The target was the plasmid stabilization system protein from Marinobacter.

Target sequence: MHPLWKVEFSQKASSDFDDIILHTAENFGQHQAERYSRLIANCIKELSEYGPLHPLARNRPELIACAQSMRIQRQGQRAKHIVFFTAVTAPTTQKILILRLLHESMDFGEHL

Starting antibody Fv, with each chain numbered sequentially: VH: EVTLKESGPALVKPTQTLTLTCTFSGFSLSFGVLSVGWIRQPPGKALEWLANIRIEFIESYNPSLKNRLTISKDTSKNQVVLTMTNMDPVDTATYYCARIYKQGFDVWGQGTMVTVSS VL: DIQMTQSPSSLSASVGDRVTITCLASEDIDNTVAWYQQKPGKAPKLLIYAATKLASGVPSRFSGSGSGTDYTLTISSLQPEDFATYYCQQSHNVLLTFGGGTKVEIK

Modelled complex:
């Protein structure tokens, strides 16, 4: 089954992902890093299936026009990182661009 | 400690489909989370980006070649596969795979030369 | 699509010279620039990422600078092993673009 939305990563979002996994491996071990990377990937896969109407998606126009956020979580257990994205709907194209993956403690406006 | 190696045919006939495999190895931080790109270089010419795959299923393609390219990842084999359809002599080049880490291609394979001719 | 105009296309310099290579982006790319060195018959090697950050194991004579649309790679004192072709690359959006390359020849 193909996802309804084509998900794309900006280079900064890809770098954010790498930094998160490196930090997790350094502080909690490689096994935990693998688990967390899979958690993030699964949340992004849900976003590709639901699109910008995902139940956990929140509009964030105060940060960037047309931007949305979605907290990484599994079965109600909240993780520390938040996905920031935009959705583009053209006549024949449904895309989600992942802008950043930021730790909840960060000043989001400074990093977007 | 992460290494990448390209494999595939050295010679392809026009109109055939090229399949290239990037096999990566190494332990530590790259395991299971590698983001990989493909870049080609015709003899004596500049580097040309082809495609990226990030996190298992996030693909992006050079728009000038988008209908000809498919990239996929097999994490169980530590492999990334590039398929390019309808090969033409102008596609003769050295093909590289490279790891994407931070904001750059920080580890490259040695490259594999692919010649497209009758 | 973001274009990268790299200049010069080639240059000749002596050992010890200061060498400067420039890339101009067609729009603001917010420092998402990498620089690569490629020697004949070999794969490229990352020198600089994020416009100014030195990659692991790269000598300090290499530096990157710039912002907005204008970016520069500088070799402060050219060494014999720096004879190579250099490429810039933008990654601001999803699509990546390489510059046309600068061949550095030692006199």
């Amino acid at each position: 089954m193909h996802p309804l939305w084509k998900v794309e990563f900006s280079q900064k979002a890809s770098s954010d992902f790498d930094d998160i996994i490196l930090h997790t491996a350094e502080n909690f071990g490689q096994h935990q890093a693998e688990r967390y990377s899979r958690l993030i990937a699964n949340c992004i896969k849900e976003l590709s299936e639901y699109g910008p109407l995902h139940p956990l998606a929140r509009n964030r126009p105060e940060l960037i026009a047309c931007a949305q956020s979605m907290r990484i979580q599994r079965q109600g257990q909240r993780a520390k990182h938040i996905v920031f994205f935009t959705a583009v709907t053209a006549p024949t194209t449904q895309k989600i661009l992942i802008l950043r993956l930021l730790h909840e403690s960060m000043d989001f406006g400074e990093h977007l | 400690e992460v290494t990448l190696k390209e494999s595939g045919p050295a010679l392809v006939k026009p109109t055939q489909t090229l399949t290239l495999t990037c096999t990566f190895s190494g332990f530590s931080l790259s395991f299971g989370v590698l983001s990989v790109g493909w870049i080609r270089q015709p003899p004596g010419k500049a580097l040309e980006w082809l495609a990226n795959i990030r996190i298992e299923f996030i693909e992006s393609y050079n728009p000038s070649l988008k209908n000809r390219l498919t990239i996929s990842k097999d994490t169980s084999k530590n492999q990334v596969v590039l398929t390019m359809t309808n090969m033409d002599p102008v596609d003769t080049a050295t093909y590289y795979c490279a790891r994407i880490y931070k904001q750059g291609f920080d580890v490259w394979g040695q490259g594999t030369m692919v010649t497209v001719s009758s | 699509d973001i274009q990268m105009t790299q200049s010069p296309s080639s240059l000749s310099a002596s050992v010890g010279d200061r060498v400067t290579i420039t890339c101009l982006a067609s729009e603001d790319i917010d420092n998402t620039v990498a620089w690569y060195q490629q020697k004949p018959g070999k794969a490229p090697k990352l020198l600089i990422y994020a416009a100014t950050k030195l990659a692991s194991g790269v000598p300090s004579r290499f530096s990157g600078s710039g912002s907005g649309t204008d970016y520069t790679l500088t070799i402060s004192s050219l060494q014999p092993e720096d004879f190579a072709t250099y490429y810039c690359q933008q990654s601001h959006n999803v699509l990546l673009t390489f510059g046309g390359g600068t061949k550095v020849e030692i006199k």

All structures and binding outcomes described here were computed rather than measured.

## Candidate 1: heavy Tyr101Pro

Heavy Tyr101Pro, in CDR-H3, left predicted binding about the same. The tyrosine had rested against target Asp18, which the smaller proline only grazed. Heavy Arg54 exchanged its hydrogen bonds to target Gln11 and Ser14 for packing on target Phe17 and a salt bridge to Asp18, while heavy Ser28 lost a backbone hydrogen bond. Gains and losses may have cancelled, and the starting design remained the incumbent.

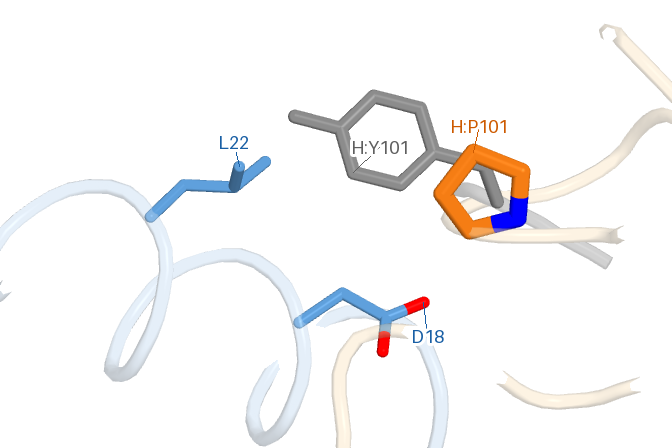
Heavy Tyr101Pro is shown with the old side chain in gray, the new one in orange, and target Asp18 and Leu22 in blue. The close-ups each come from a single predicted structure, whose polar contacts are dashed; the discussion ignores those that don't recur across predictions.

## Candidate 2: heavy Gly104Phe

Heavy Gly104Phe made a far poorer predicted binder. This CDR-H3 glycine had lain just within reach of target Gln11, and with phenylalanine the complex could not be modelled reliably. The ring may have lacked room, or the loop may have needed glycine's backbone freedom.

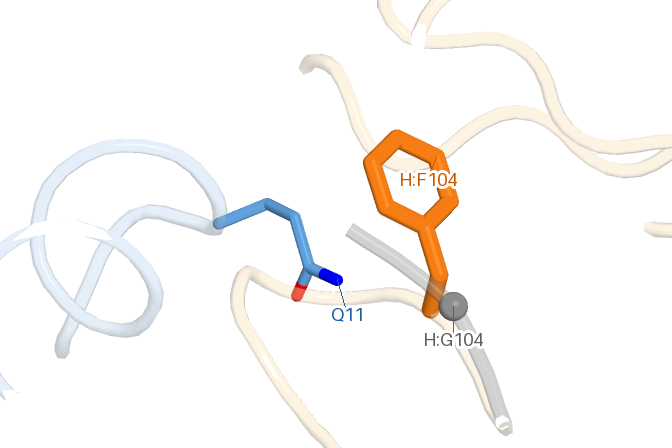
Heavy Gly104Phe is laid onto the incumbent's pose beside target Gln11.

## Candidate 3: light Asp30Glu

With light Asp30Glu, in CDR-L1, the prediction hardly moved. Both acids formed a salt bridge with target Lys12, suggesting that the pairing could accommodate an extra methylene. Heavy Arg54 and light Ser91 lost contacts with target Gln11 at no evident cost. The edit was not kept.

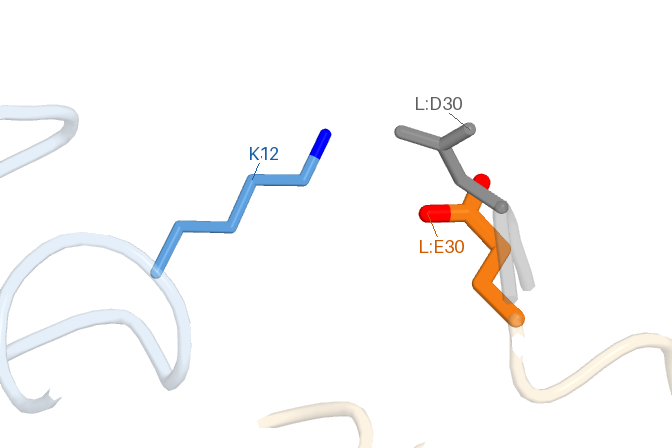
Light Asp30Glu appears with target Lys12.

## Candidate 4: heavy Ser28Lys

Heavy Ser28Lys gave neither a better nor a poorer predicted binder. The CDR-H1 serine had hydrogen-bonded through its backbone to target Gln30, whereas lysine merely brushed that residue. New packing between heavy Tyr101 and target Leu22 may have offset the loss, and the incumbent stayed.

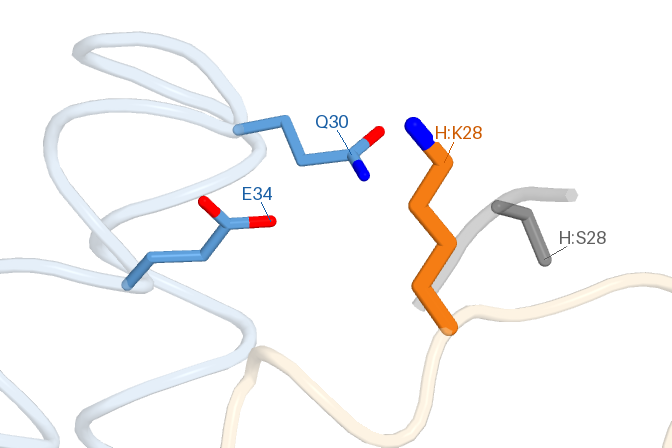
Heavy Ser28Lys is shown near target Gln30 and Glu34, with the old binder laid onto the new pose.

## Candidate 5: heavy Glu59Ile

Heavy Glu59Ile, in CDR-H2, produced a better predicted binder and became the incumbent. Glutamate had made a backbone hydrogen bond to target Lys6, while isoleucine only skimmed target Lys6 and Val7, so the local contacts did not explain the gain.

Elsewhere, heavy Arg54 gave up its hydrogen bonds to target Gln11 and Ser14 for one to the Ser14 backbone, packing against Phe17 and a salt bridge with Asp18. Heavy Ile55 lost its packing on target Phe9. Isoleucine favors an extended backbone and may have helped settle the loop. The arginine's rearrangement was an uncertain explanation, since a similar one had brought no net benefit in candidate 1.

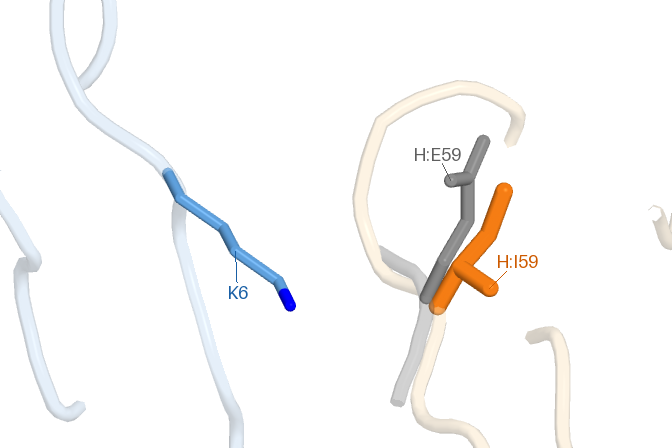
Heavy Glu59Ile is drawn beside target Lys6.

## Candidate 6: light Leu96His

Predicted binding was essentially unchanged by light Leu96His. The CDR-L3 leucine had made no consistent contact with the target, and histidine reached target Gln11 only marginally. Heavy Ile55 gained packing on target Ala41 as heavy Phe57 lost it on target Val7, perhaps an even exchange. The incumbent was retained.

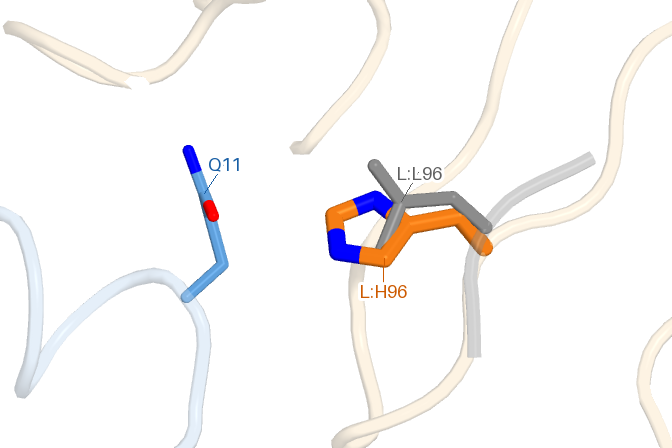
Light Leu96His is shown with target Gln11.

## Candidate 7: heavy Arg54Phe

A far poorer predicted binder resulted from heavy Arg54Phe, in CDR-H2. Arginine had packed against target Phe9, Ser14 and Phe17, hydrogen-bonded to the Ser14 backbone and formed a salt bridge with Asp18. Phenylalanine preserved only the packing on Phe9 and Ser14. New contact between heavy Phe31 and target Glu34 did not make up the difference. The site appeared to need arginine's charged, hydrogen-donating tip as well as its bulk.

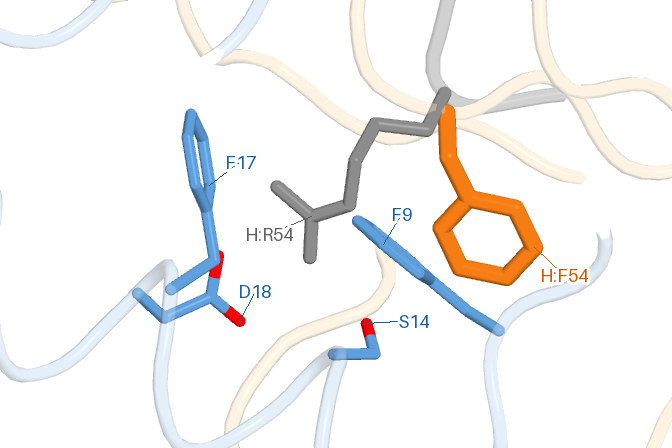
Heavy Arg54Phe appears among target Phe9, Ser14, Phe17 and Asp18.

## Candidate 8: heavy Phe57Gly

Heavy Phe57Gly was a much poorer predicted binder than the incumbent. The CDR-H2 ring had lain against target Val7, Ile44, Lys45 and Ser48, spanning a strand and a helix. Without it, no dependable binding arrangement emerged. Glycine probably removed a hydrophobic anchor and may also have loosened the loop.

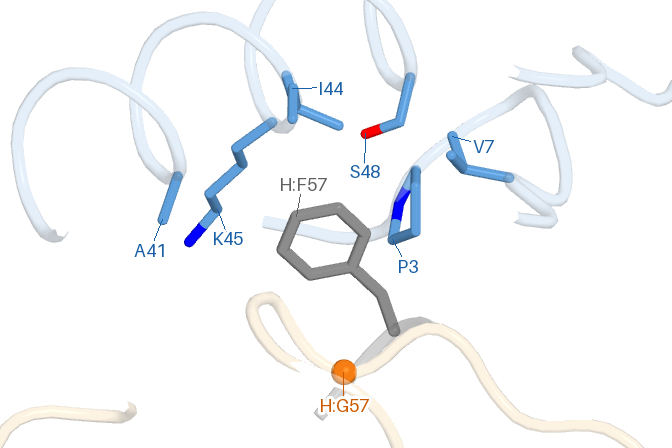
Heavy Phe57Gly is laid onto the incumbent's pose with target Pro3, Val7, Ala41, Ile44, Lys45 and Ser48.

## Candidate 9: light Asp30Glu

Light Asp30Glu, now tried alongside heavy Ile59, again made little difference to the prediction. The salt bridge to target Lys12 persisted, heavy Leu34 gained packing on target Asp18, and heavy Phe57 lost it on target Val7. Either acid seemed adequate, and aspartate stayed.

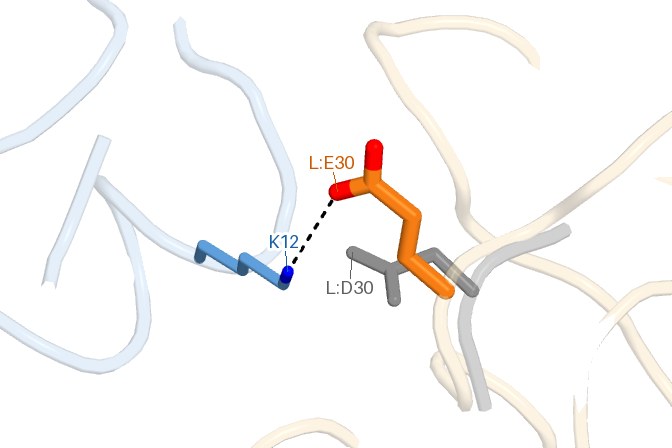
Light Asp30Glu is drawn next to target Lys12.

## Candidate 10: heavy Ile58Phe

Heavy Ile58Phe yielded a far poorer predicted binder. The CDR-H2 isoleucine had fitted against Val7 and Phe9 on the target strand. Phenylalanine instead met target Phe9 and Phe17, and the binder shifted position. Some new contacts formed, but heavy Val33 lost its packing on target Phe17 and Ser37, and heavy Arg54 lost its bond to the target Ser14 backbone. Since both side chains were hydrophobic, size and shape were the likely problem.

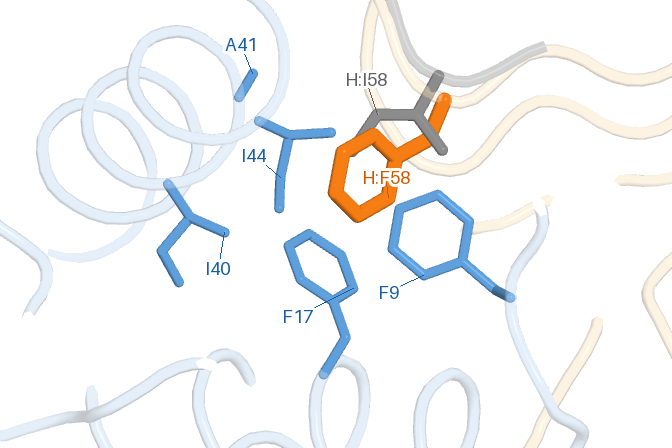
Heavy Ile58Phe is shown with target Phe9, Phe17, Ile40, Ala41 and Ile44, with the old binder laid onto the new pose.

## Candidate 11: heavy Ser30Lys

Heavy Ser30Lys, in CDR-H1, was about level with the incumbent in predicted binding and was not adopted. Serine had hydrogen-bonded to target Ser37, while lysine found no lasting partner. Packing of heavy Val33 on target Ser37 and heavy Phe57 on target Val7 also disappeared, suggesting that these contacts contributed little.

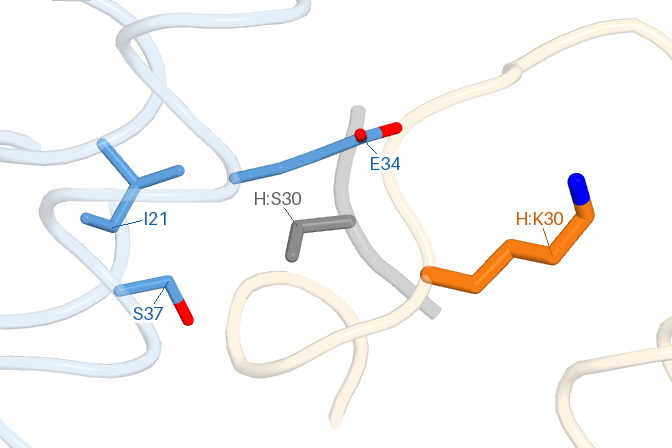
Heavy Ser30Lys appears with target Ile21, Glu34 and Ser37.

## Candidate 12: heavy Ile55Phe

With heavy Ile55Phe, the design became a better predicted binder, and the edit joined heavy Glu59Ile in the incumbent. The CDR-H2 isoleucine had scarcely reached target Ala41, but phenylalanine packed against both Ala41 and Phe17. Heavy Leu29 also gained packing on target Glu34 and heavy Arg54 added a hydrogen bond to target Ser14, although heavy Phe57 drew away from target Val7. The ring plausibly filled spare hydrophobic space, whereas the same substitution at heavy position 58 had replaced a residue that already fitted.

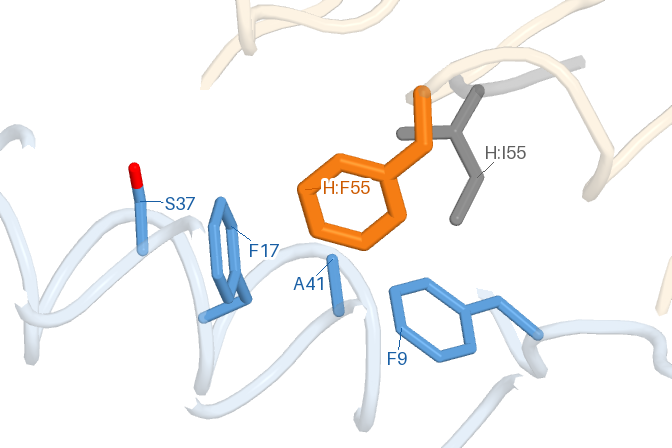
Heavy Ile55Phe is drawn among target Phe9, Phe17, Ser37 and Ala41.

## Candidate 13: heavy Arg54Tyr

Heavy Arg54Tyr gave a poorer predicted binder. Tyrosine lay against target Phe9 and Ser14 and hydrogen-bonded to Gln11, but lacked arginine's bonds to Ser14, its packing on Phe17 and its salt bridge with Asp18. Both aromatic replacements had now fallen short, consistent with a preference for a long, flexible, positively charged side chain.

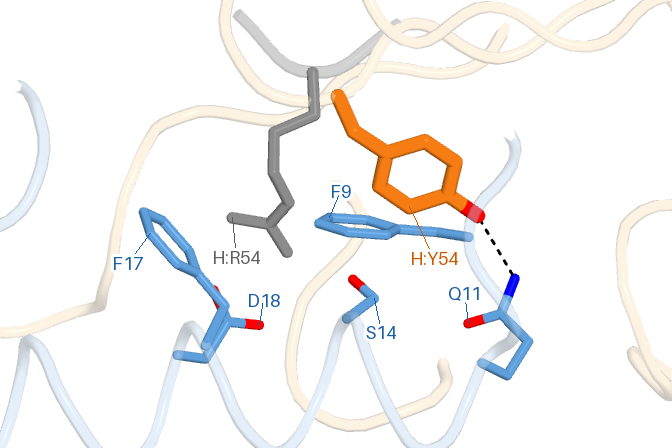
Heavy Arg54Tyr is shown with target Phe9, Gln11, Ser14, Phe17 and Asp18.

## Candidate 14: light Leu96His

Light Leu96His, tried on the incumbent carrying heavy Phe55, made a better predicted binder and was carried forward. As before, histidine lightly touched target Gln11 where leucine had had no stable contact. This time, two hydrogen bonds appeared elsewhere: one between the backbones of heavy Ile59 and target Val7, and one between heavy Ser60 and target Glu8. The benefit was probably indirect, through closer seating of CDR-H2 along the target strand. Given its neutral result in candidate 6, the edit's value seemed to depend on the surrounding sequence.

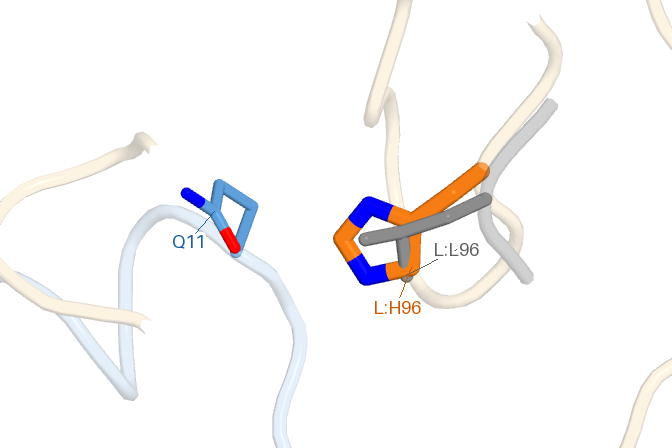
Light Leu96His appears beside target Gln11.

## Candidate 15: heavy Ser60Gly

Heavy Ser60Gly, in CDR-H2, was a poorer predicted binder and was set aside. Serine's hydrogen bond to target Glu8 vanished, and glycine supplied no regular contact in its place. Neighboring heavy Ile59 also lost its backbone pairing with target Val7, bonding to target Lys6 instead. The missing hydroxyl and added flexibility may both have disturbed the fit along the strand.

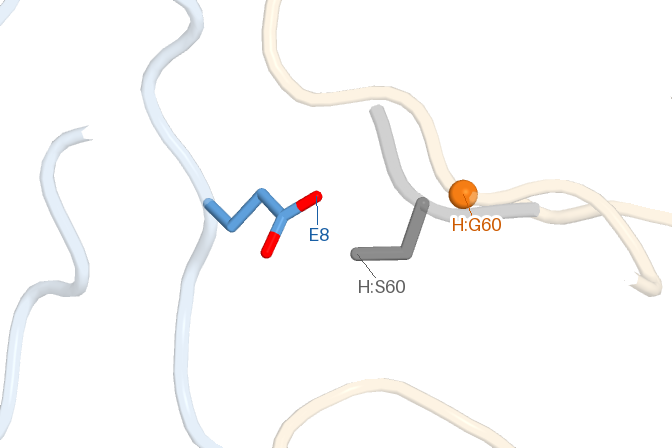
Heavy Ser60Gly is drawn with target Glu8.

## What the predictions favored

The best design was candidate 14, carrying heavy Ile55Phe + heavy Glu59Ile + light Leu96His. It was a far better predicted binder than the starting design, and its interface was modelled with confidence.

Its sequence was: VH: EVTLKESGPALVKPTQTLTLTCTFSGFSLSFGVLSVGWIRQPPGKALEWLANIRFEFIISYNPSLKNRLTISKDTSKNQVVLTMTNMDPVDTATYYCARIYKQGFDVWGQGTMVTVSS VL: DIQMTQSPSSLSASVGDRVTITCLASEDIDNTVAWYQQKPGKAPKLLIYAATKLASGVPSRFSGSGSGTDYTLTISSLQPEDFATYYCQQSHNVLHTFGGGTKVEIK

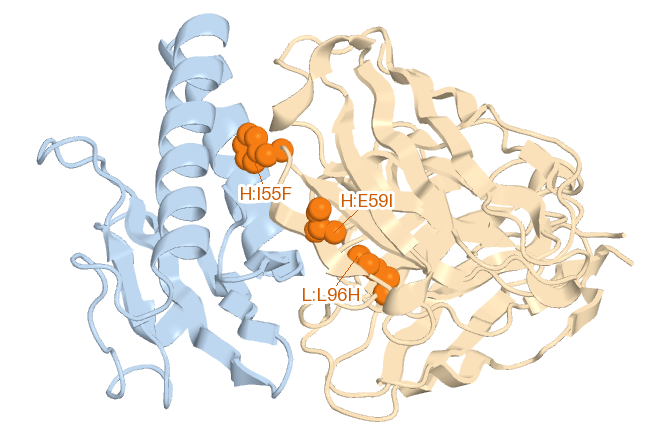
The whole final complex is shown with the target in pale blue, the binder in pale orange and the side chains that differ from the start as orange spheres.

The predictions favored an interface built around CDR-H2. Heavy position 54 did best with arginine, which combined packing with polar bonds to target Ser14 and Asp18. Phenylalanine suited heavy position 55, against target Phe17 and Ala41, and heavy position 57, against target Ile44 and Lys45. The target strand from Val7 to Phe9 was best matched by compact, branched heavy Ile58, backbone pairing from heavy Ile59 and a hydrogen bond from heavy Ser60. Light His96 helped only once heavy Phe55 was present.

Around this core, heavy Lys102 paired with target Asp19 and heavy Gln103 engaged target Gln11 and Ser15, though neither was varied. Either acid at light position 30 served target Lys12, and the edits at heavy positions 28, 30 and 101 were tolerated without benefit. The predictions argued against aromatic replacements for heavy Arg54, phenylalanine at heavy positions 58 and 104, and glycine in place of heavy Phe57 or Ser60.